# Designing a minibinder against a bacterial MpsC domain protein

The target is the bacterial Na+-translocating membrane potential-generating system MpsC domain-containing protein.

Target sequence: MNIEKHKATRIMKEIVSYFLDNGLNDFNLDFKASNQVIEITVQAPCQAEPASFQELLKDLQSPREIEVDEYFNALLGSHCTGHDYSFLGKAIDEAQGGFQDGVLTLTIRRYKIK

Starting binder sequence: MPNVITQYIFRFRLVDGNLTLTVHAIKTEDGGEDEAVVEKTGPLEEMLRFYFDVLTFRFNHPFDDFLDYFRSQN

The predicted pose of the binder on its target:
């Protein structure tokens, strides 16, 4: 229970920070939770897909073993700029997103039983 | 199996360092829907704390307590 609370809270905070940092100052976040799955859907109107969005999706879809290798790089990563989305990849199972009709959409799922 | 769906919808609107956060908490079950809406505006850091407090409540308390608790606070 407490582990899932910590992970869910961090996911929600980092996603909100991403949107705000990229100038998306009006967005909805739909949080649904059951005993088996957490699903988060974020939608924001914007003029164009942020240049960083595809990199975000790639980071969110990264396997957990890659994140171990990123730990070695993070010892040097004190001079890396931007947000560290590698934690989010460890915390989620699926991420999908796109930009269509002036709306940016991100959907994230985490399965509680795994 | 379960006929109950619980959902939290957050809307974030940031203007000149002030965040308006709207929380729609919705419980849907056979024959009805129950809903609570809370909206607050304030400095970004305070509203992000409120957002965190709503999440903390969600994970520690039943949905039915959310309606009673947050309605009574506002």
């Amino acid at each position: 229970m407490n582990i899932e609370k910590h992970k869910a809270t961090r996911i929600m905070k980092e996603i909100v920070s991403y949107f705000l940092d990229n100038g998306l100052n009006d967005f909805n976040l739909d949080f649904k939770a059951s005993n088996q799955v957490i699903e988060i859907t974020v939608q924001a109107p914007c003029q164009a897909e942020p240049a960083s969005f595809q990199e975000l999706l790639k980071d969110l879809q990264s396997p957990r073993e890659i994140e171990v290798d990123e730990y070695f790089n993070a010892l040097l990563g004190s001079h890396c700029t931007g947000h560290d989305y590698s934690f989010l990849g460890k915390a989620i199972d699926e991420a999908q997103g796109g930009f269509q009709d002036g709306v940016l959409t991100l959907t994230i799922r985490r399965y509680k039983i795994k | 199996m379960p006929n109950v769906i619980t959902q939290y919808i957050f809307r974030f609107r940031l203007v000149d360092g002030n965040l308006t956060l709207t929380v729609h908490a919705i419980k849907t079950e056979d024959g009805g829907e129950d809903e609570a809406v809370v909206e607050k505006t304030g400095p970004l850091e305070e509203m992000l704390r409120f957002y965190f407090d709503v999440l903390t409540f969600r994970f520690n308390h039943p949905f039915d307590d959310f309606l009673d608790y947050f309605r009574s606070q506002n």

Every structure and binding outcome here is a prediction drawn from a modelled interface, not a measurement.

## The binder's first strand and first helix

Problem: The starting binder is the current lead. How does it respond to p.Arg11Val/p.Tyr51Met, which changes strand 1 and helix 1 together?

Solution: The design is predicted to bind worse. Binder Arg11 forms a salt bridge with target Asp26 and rests against Asn28, whereas valine only grazes the target's Phe27 and Asn28. Binder Tyr51 hydrogen-bonds to the backbone of target Met12 and lies against Met12 and Val16; methionine keeps only the Val16 contact. Either loss could matter, and neither swap is kept.

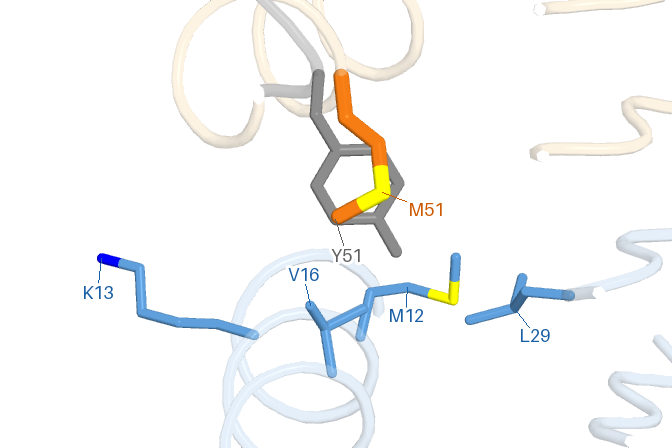
The p.Tyr51Met swap, with the old side chain gray, the new one orange, and target Met12, Lys13, Val16 and Leu29 blue. The close-ups each come from a single predicted structure, whose polar contacts are dashed; the text follows the consensus of the predictions, so the two can differ.

Problem: What does p.Arg11Met do alone in strand 1?

Solution: It is predicted to be harmless. Methionine preserves the contact with target Asn28 but has no charge to pair with target Asp26, which suggests that the salt bridge contributes little. The current lead stays.

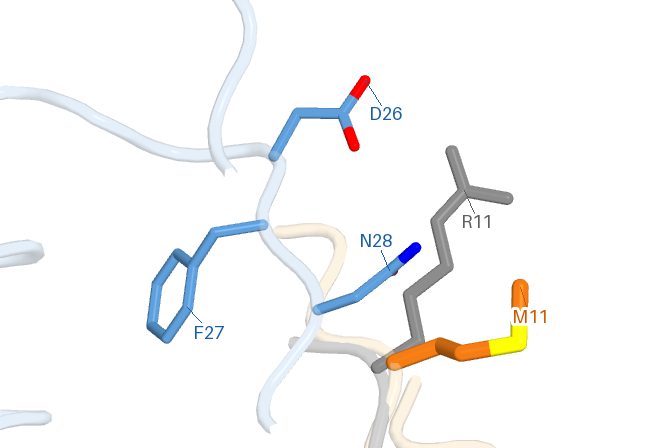
The p.Arg11Met swap beside target Asp26, Phe27 and Asn28.

Problem: Further along the strand, p.Arg13Gln replaces another positive side chain with a neutral one. What follows?

Solution: Predicted binding is about the same, and the swap is not kept. Arginine and glutamine both merely brush target Asn25 and Asp26, so there seems to be little to lose or gain.

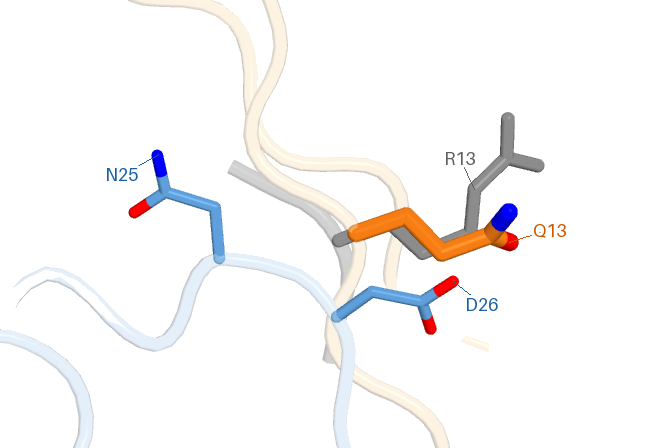
The p.Arg13Gln swap near target Asn25 and Asp26.

Problem: How does p.Phe12Lys/p.Arg58Trp fare, with lysine in strand 1 and tryptophan in helix 1?

Solution: It underperforms severely in silico and is dropped. In the current lead, binder Phe12 nestles against target Val16 and Phe27 and shares a backbone hydrogen bond with the latter, while binder Arg58 only skims target Phe31 and Ala33. The new design cannot be placed reliably on the target, so its contacts are unknown. Putting a charge into a hydrophobic patch is a plausible cause, but the bulky tryptophan may contribute.

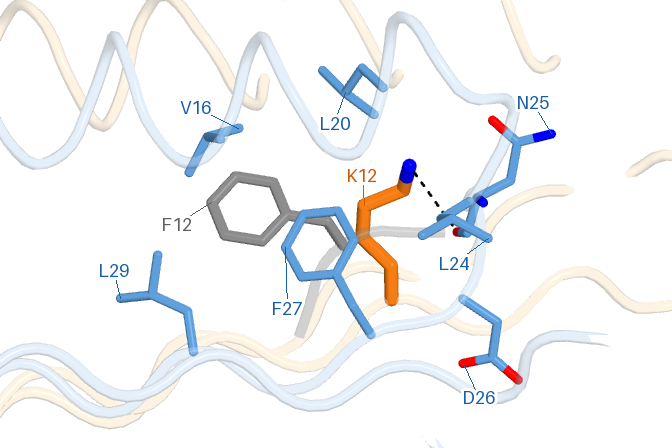
The p.Phe12Lys swap, with target residues including Val16, Leu20, Phe27 and Leu29.

Problem: Does p.Asn60Ser, a smaller polar side chain in helix 1, make a difference?

Solution: The design performs about equally in silico. Asparagine makes only glancing contact with target Lys5, and serine has no consistent partner, so this side chain appears peripheral. The current lead is unchanged.

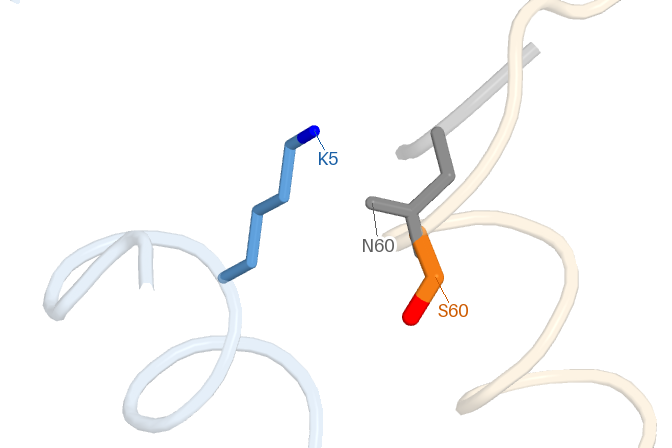
The p.Asn60Ser swap with target Lys5.

Problem: Back in strand 1, what is the effect of p.Arg11Gln?

Solution: The swap is predicted to be harmless, and the current lead stands. Glutamine gives up the salt bridge to target Asp26 and scarcely reaches the target's Phe27 and Asn28. Valine makes similarly faint contacts in the first design, so suspicion there shifts toward p.Tyr51Met, although neither of that pair is tested alone.

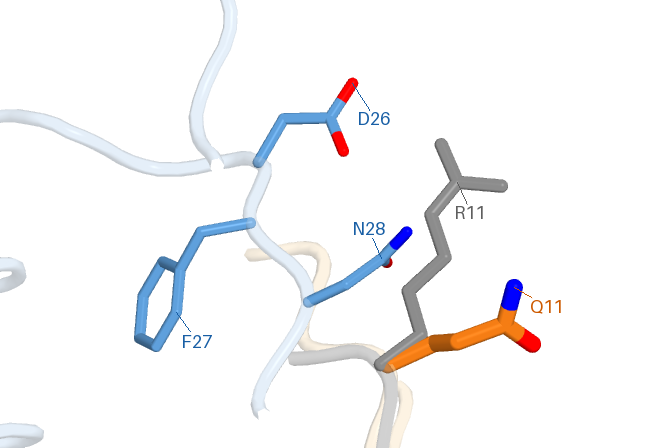
The p.Arg11Gln swap beside target Asp26, Phe27 and Asn28.

## The binder's helices and the start of strand 1

Problem: The swaps p.Phe52Asp/p.Phe70Ile remove aromatic rings from helices 1 and 2. How does the complex respond?

Solution: Together they are predicted to stabilize the complex, and this design becomes the current lead. Neither phenylalanine has a lasting contact with the target, nor does the new Ile70. Binder Asp52, however, forms a salt bridge with target Lys13, and binder Tyr51 and Leu55 also come to rest against that lysine. Charge pairing with the target helix is the likeliest explanation, though an indirect effect of Ile70 cannot be excluded.

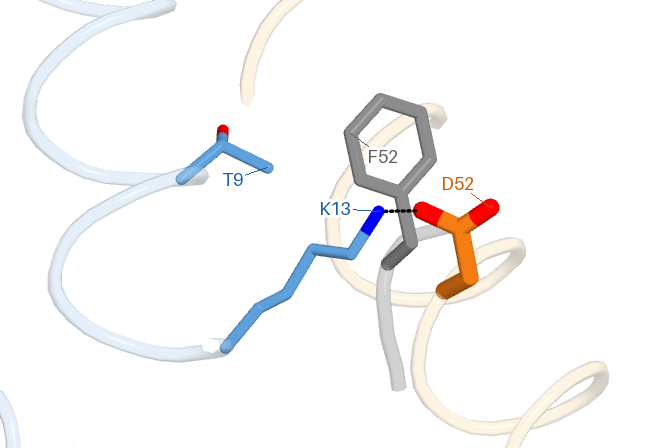
The p.Phe52Asp swap with target Thr9 and Lys13.

Problem: What happens when p.Ile5Asp puts an acidic side chain early in strand 1?

Solution: The design is predicted to bind better and takes over as the current lead. Isoleucine leans on target Lys32, while aspartate only brushes target Ala33. Elsewhere, binder Asp52 settles closer against target Lys13. A negative charge may suit the neighbourhood of target Lys32, but no salt bridge appears there, and the local contacts do not explain the gain.

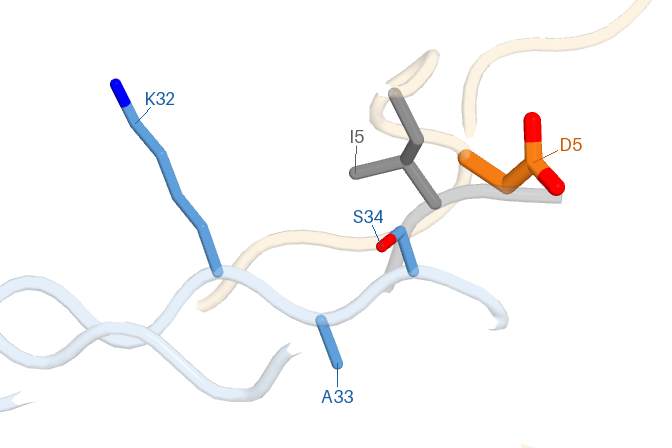
The p.Ile5Asp swap near target Lys32, Ala33 and Ser34.

## Between the target's helix and strand

Problem: With p.Phe12Val, a strand 1 side chain stays hydrophobic but shrinks. What is the result?

Solution: The swap is predicted to be very harmful and is discarded. In the current lead, binder Phe12 spans target Val16, Phe27 and Leu29. Valine keeps the backbone hydrogen bond and side-chain contact with Phe27 but loses the others, and binder Arg11 slips away from target Asn28. Valine is probably too short to fill the space between the target's helix and strand.

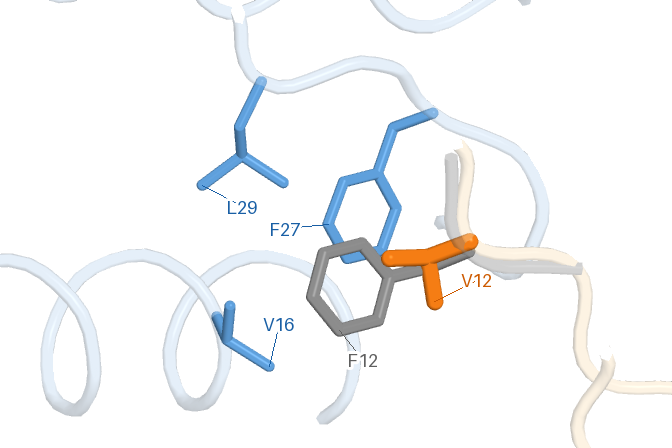
The p.Phe12Val swap with target Val16, Phe27 and Leu29.

Problem: What about a larger ring at the same position, p.Phe12Trp?

Solution: This design is predicted to bind far worse, so phenylalanine stays. The binder adopts a different pose, in which residue 12 hydrogen-bonds to the backbone of target Leu29 instead of Phe27 and lies against target Met12 and Leu29. The shift suggests that tryptophan does not fit the original site. Taken with valine, it points to a need for a particular size and shape.

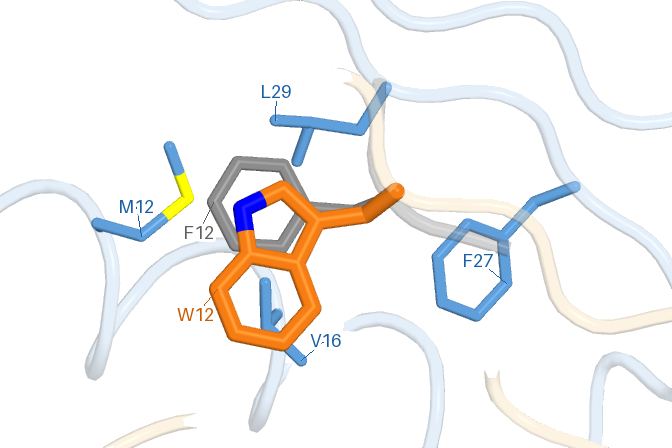
The p.Phe12Trp swap, with the old binder laid onto the new pose, near target Met12, Val16, Phe27 and Leu29.

Problem: How does p.Leu55Val in helix 1 compare with the current lead?

Solution: It underperforms in silico and is set aside. Both leucine and valine touch target Thr9 and Met12, so the contacts do not account for the difference. Valine is shorter and branches next to the backbone, which may loosen the fit or make the binder's helix less favorable.

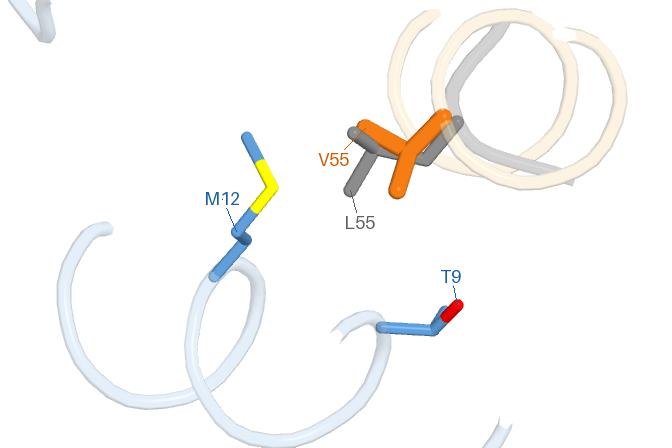
The p.Leu55Val swap beside target Thr9 and Met12.

Problem: In strand 1, p.Tyr8Val trades a ring for a small branched side chain. Which way does the prediction go?

Solution: The swap is predicted to be helpful and joins the current lead. Valine retains the backbone hydrogen bond to target Phe31 without tyrosine's side-chain contact there. Binder Ile9 also loses touch with target Asp30, but binder Phe59 now reaches target Met12. Valine favors strands, and its smaller size may let helix 1 settle more closely against the target.

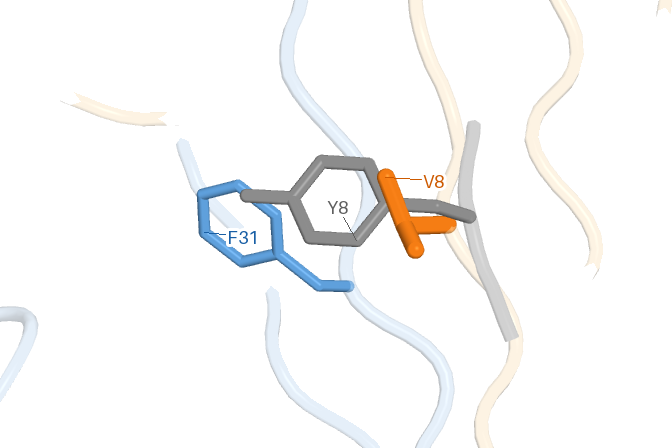
The p.Tyr8Val swap next to target Phe31.

Problem: What does adding a hydroxyl to a strand 1 ring, through p.Phe10Tyr, do?

Solution: The design is predicted to bind about as well, and the current lead remains. Tyrosine reproduces phenylalanine's contacts with target Met12 and Leu29, including the backbone hydrogen bond to Leu29. Binder Phe59 loses its backbone hydrogen bond to target Lys5 at no evident net cost. The site seems to have room for the hydroxyl.

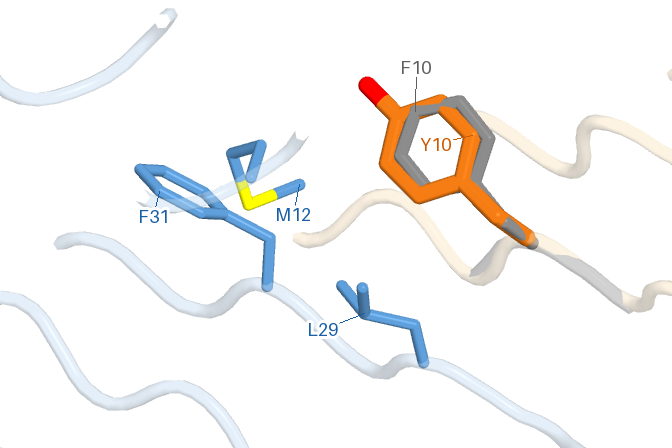
The p.Phe10Tyr swap with target Met12, Leu29 and Phe31.

Problem: How does p.Phe10Leu/p.Phe12Ile fare, making both of these strand positions aliphatic?

Solution: The pair is predicted to destabilize the complex greatly and is not kept. The backbone hydrogen bonds survive, and binder Ile12 still meets target Val16 and Phe27. Binder Leu10 holds on to target Leu29 but no longer reaches target Met12. The smaller side chains probably fill this hydrophobic surface less completely than rings do, though the loss cannot be assigned to either swap.

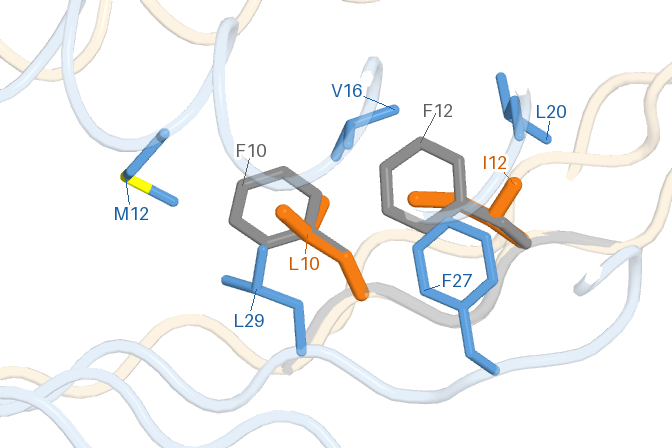
The p.Phe10Leu/p.Phe12Ile swaps with target Met12, Val16, Leu20, Phe27 and Leu29.

## Along the binder's strands and back to helix 1

Problem: What comes of adding a positive charge to strand 1 with p.Gln7Arg?

Solution: The effect is predicted to be neutral, so glutamine stays. Both side chains lie against target Asp30 and Lys32. Arginine replaces the hydrogen bond to Asp30 with a salt bridge, but also brings its charge close to the positive Lys32. Attraction and repulsion may roughly cancel.

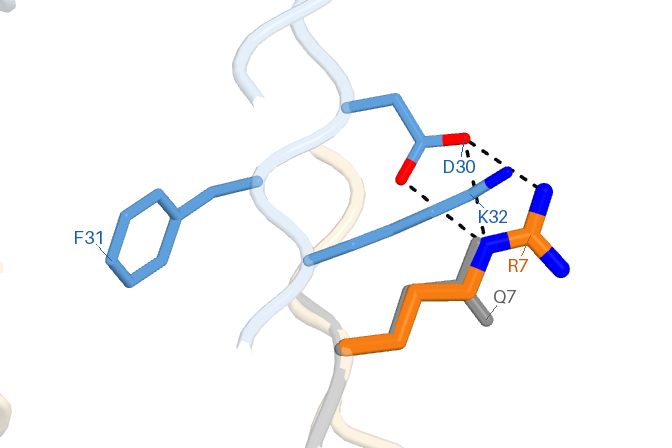
The p.Gln7Arg swap beside target Asp30, Phe31 and Lys32.

Problem: Does p.Gly32Glu, in the binder's strand 3, alter the prediction?

Solution: The design is about level with the current lead in silico and is not adopted. Neither glycine nor glutamate makes a persistent contact with the target, which fits the lack of change.

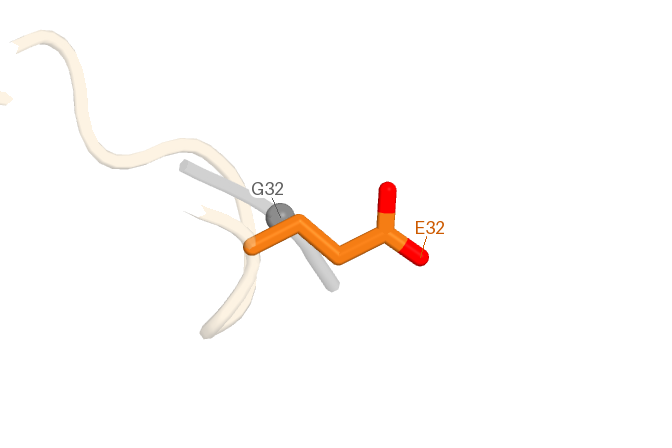
The p.Gly32Glu swap, with no target residue close enough to be drawn.

Problem: Late in strand 1, p.Leu14Thr introduces a smaller, polar side chain. How does it do?

Solution: It is predicted to be harmless, though it is not carried forward. Threonine loses leucine's packing against target Leu20 and Asn25 while keeping the backbone hydrogen bond to Asn25. At this end of the strand, the side-chain contacts appear dispensable.

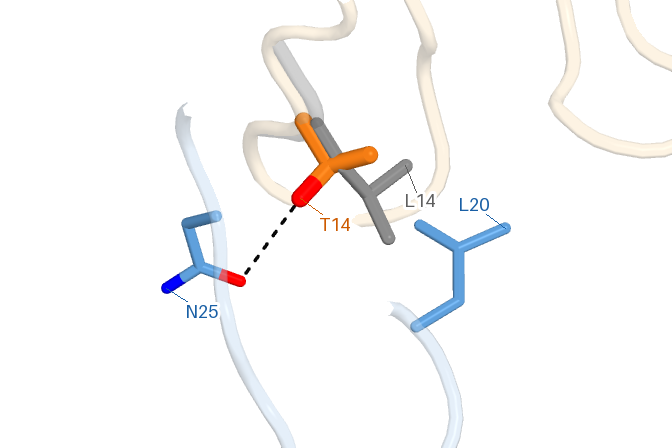
The p.Leu14Thr swap near target Leu20 and Asn25.

Problem: The swaps p.Val8Phe/p.Tyr51Leu add a ring to strand 1 and remove one from helix 1. What is the outcome?

Solution: The design is predicted to bind far worse, and the current lead is retained. Binder Phe8 keeps the backbone hydrogen bond to target Phe31 and adds packing against Met12 and Phe31, while binder Ile9 regains target Asp30. Binder Leu51, however, only grazes target Val16, losing tyrosine's hydrogen bond to the Met12 backbone and its fit against Met12, Lys13 and Val16. Binder Asp52 also loses its close packing with target Lys13. Removing Tyr51 is a plausible cause, but crowding by Phe8 could contribute.

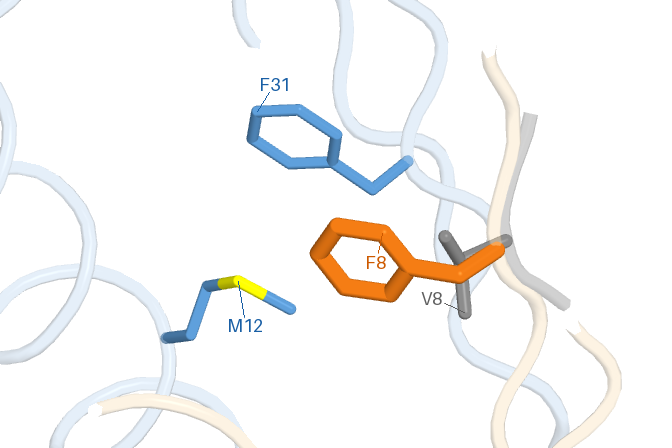
The p.Val8Phe swap with target Met12 and Phe31.

## The whole interface

The best design overall carries p.Ile5Asp/p.Tyr8Val/p.Phe52Asp/p.Phe70Ile and is predicted to bind far better than the starting binder, with a confidently modelled interface.

Final binder sequence: MPNVDTQVIFRFRLVDGNLTLTVHAIKTEDGGEDEAVVEKTGPLEEMLRFYDDVLTFRFNHPFDDFLDYIRSQN

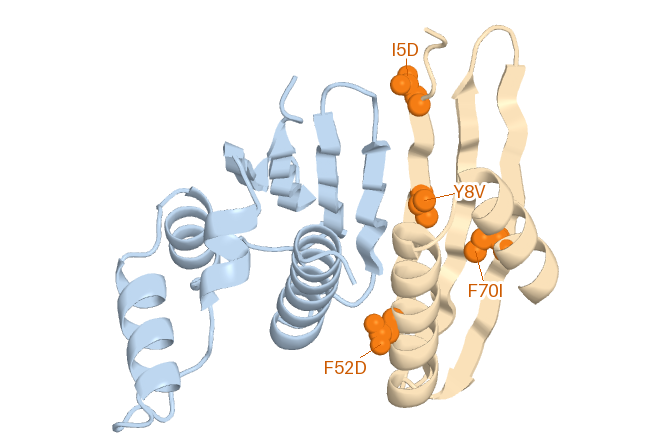
The whole final complex, with the target pale blue, the binder pale orange, and side chains that differ from the start as orange spheres.

The predictions favor a binder that pairs a strand with the target's own. Binder residues 6, 8, 10, 12 and 14 form backbone hydrogen bonds with target Ala33, Phe31, Leu29, Phe27 and Asn25, respectively. Along that strand, the clearest preference is for phenylalanine at binder position 12, against target Val16 and Phe27. Binder position 10 accepts phenylalanine or tyrosine, position 8 does better with valine than tyrosine, and position 5 does better with aspartate than isoleucine.

On the binder's helix 1, the predictions favor leucine over valine at position 55, facing target Thr9 and Met12. They also support Tyr51 against the target helix and Asp52 opposite target Lys13, although that evidence comes from paired swaps. Binder Phe59 contacts both the target's helix and its strand, but is never varied.

The single swaps tried at binder positions 7, 11, 13, 14, 32 and 60 change predicted binding little, even when a salt bridge is made or broken. The changes to avoid, by these predictions, are shrinking or enlarging binder Phe12, shortening Leu55 and, less certainly, putting a charge at position 12, making positions 10 and 12 both aliphatic, or giving up Tyr51.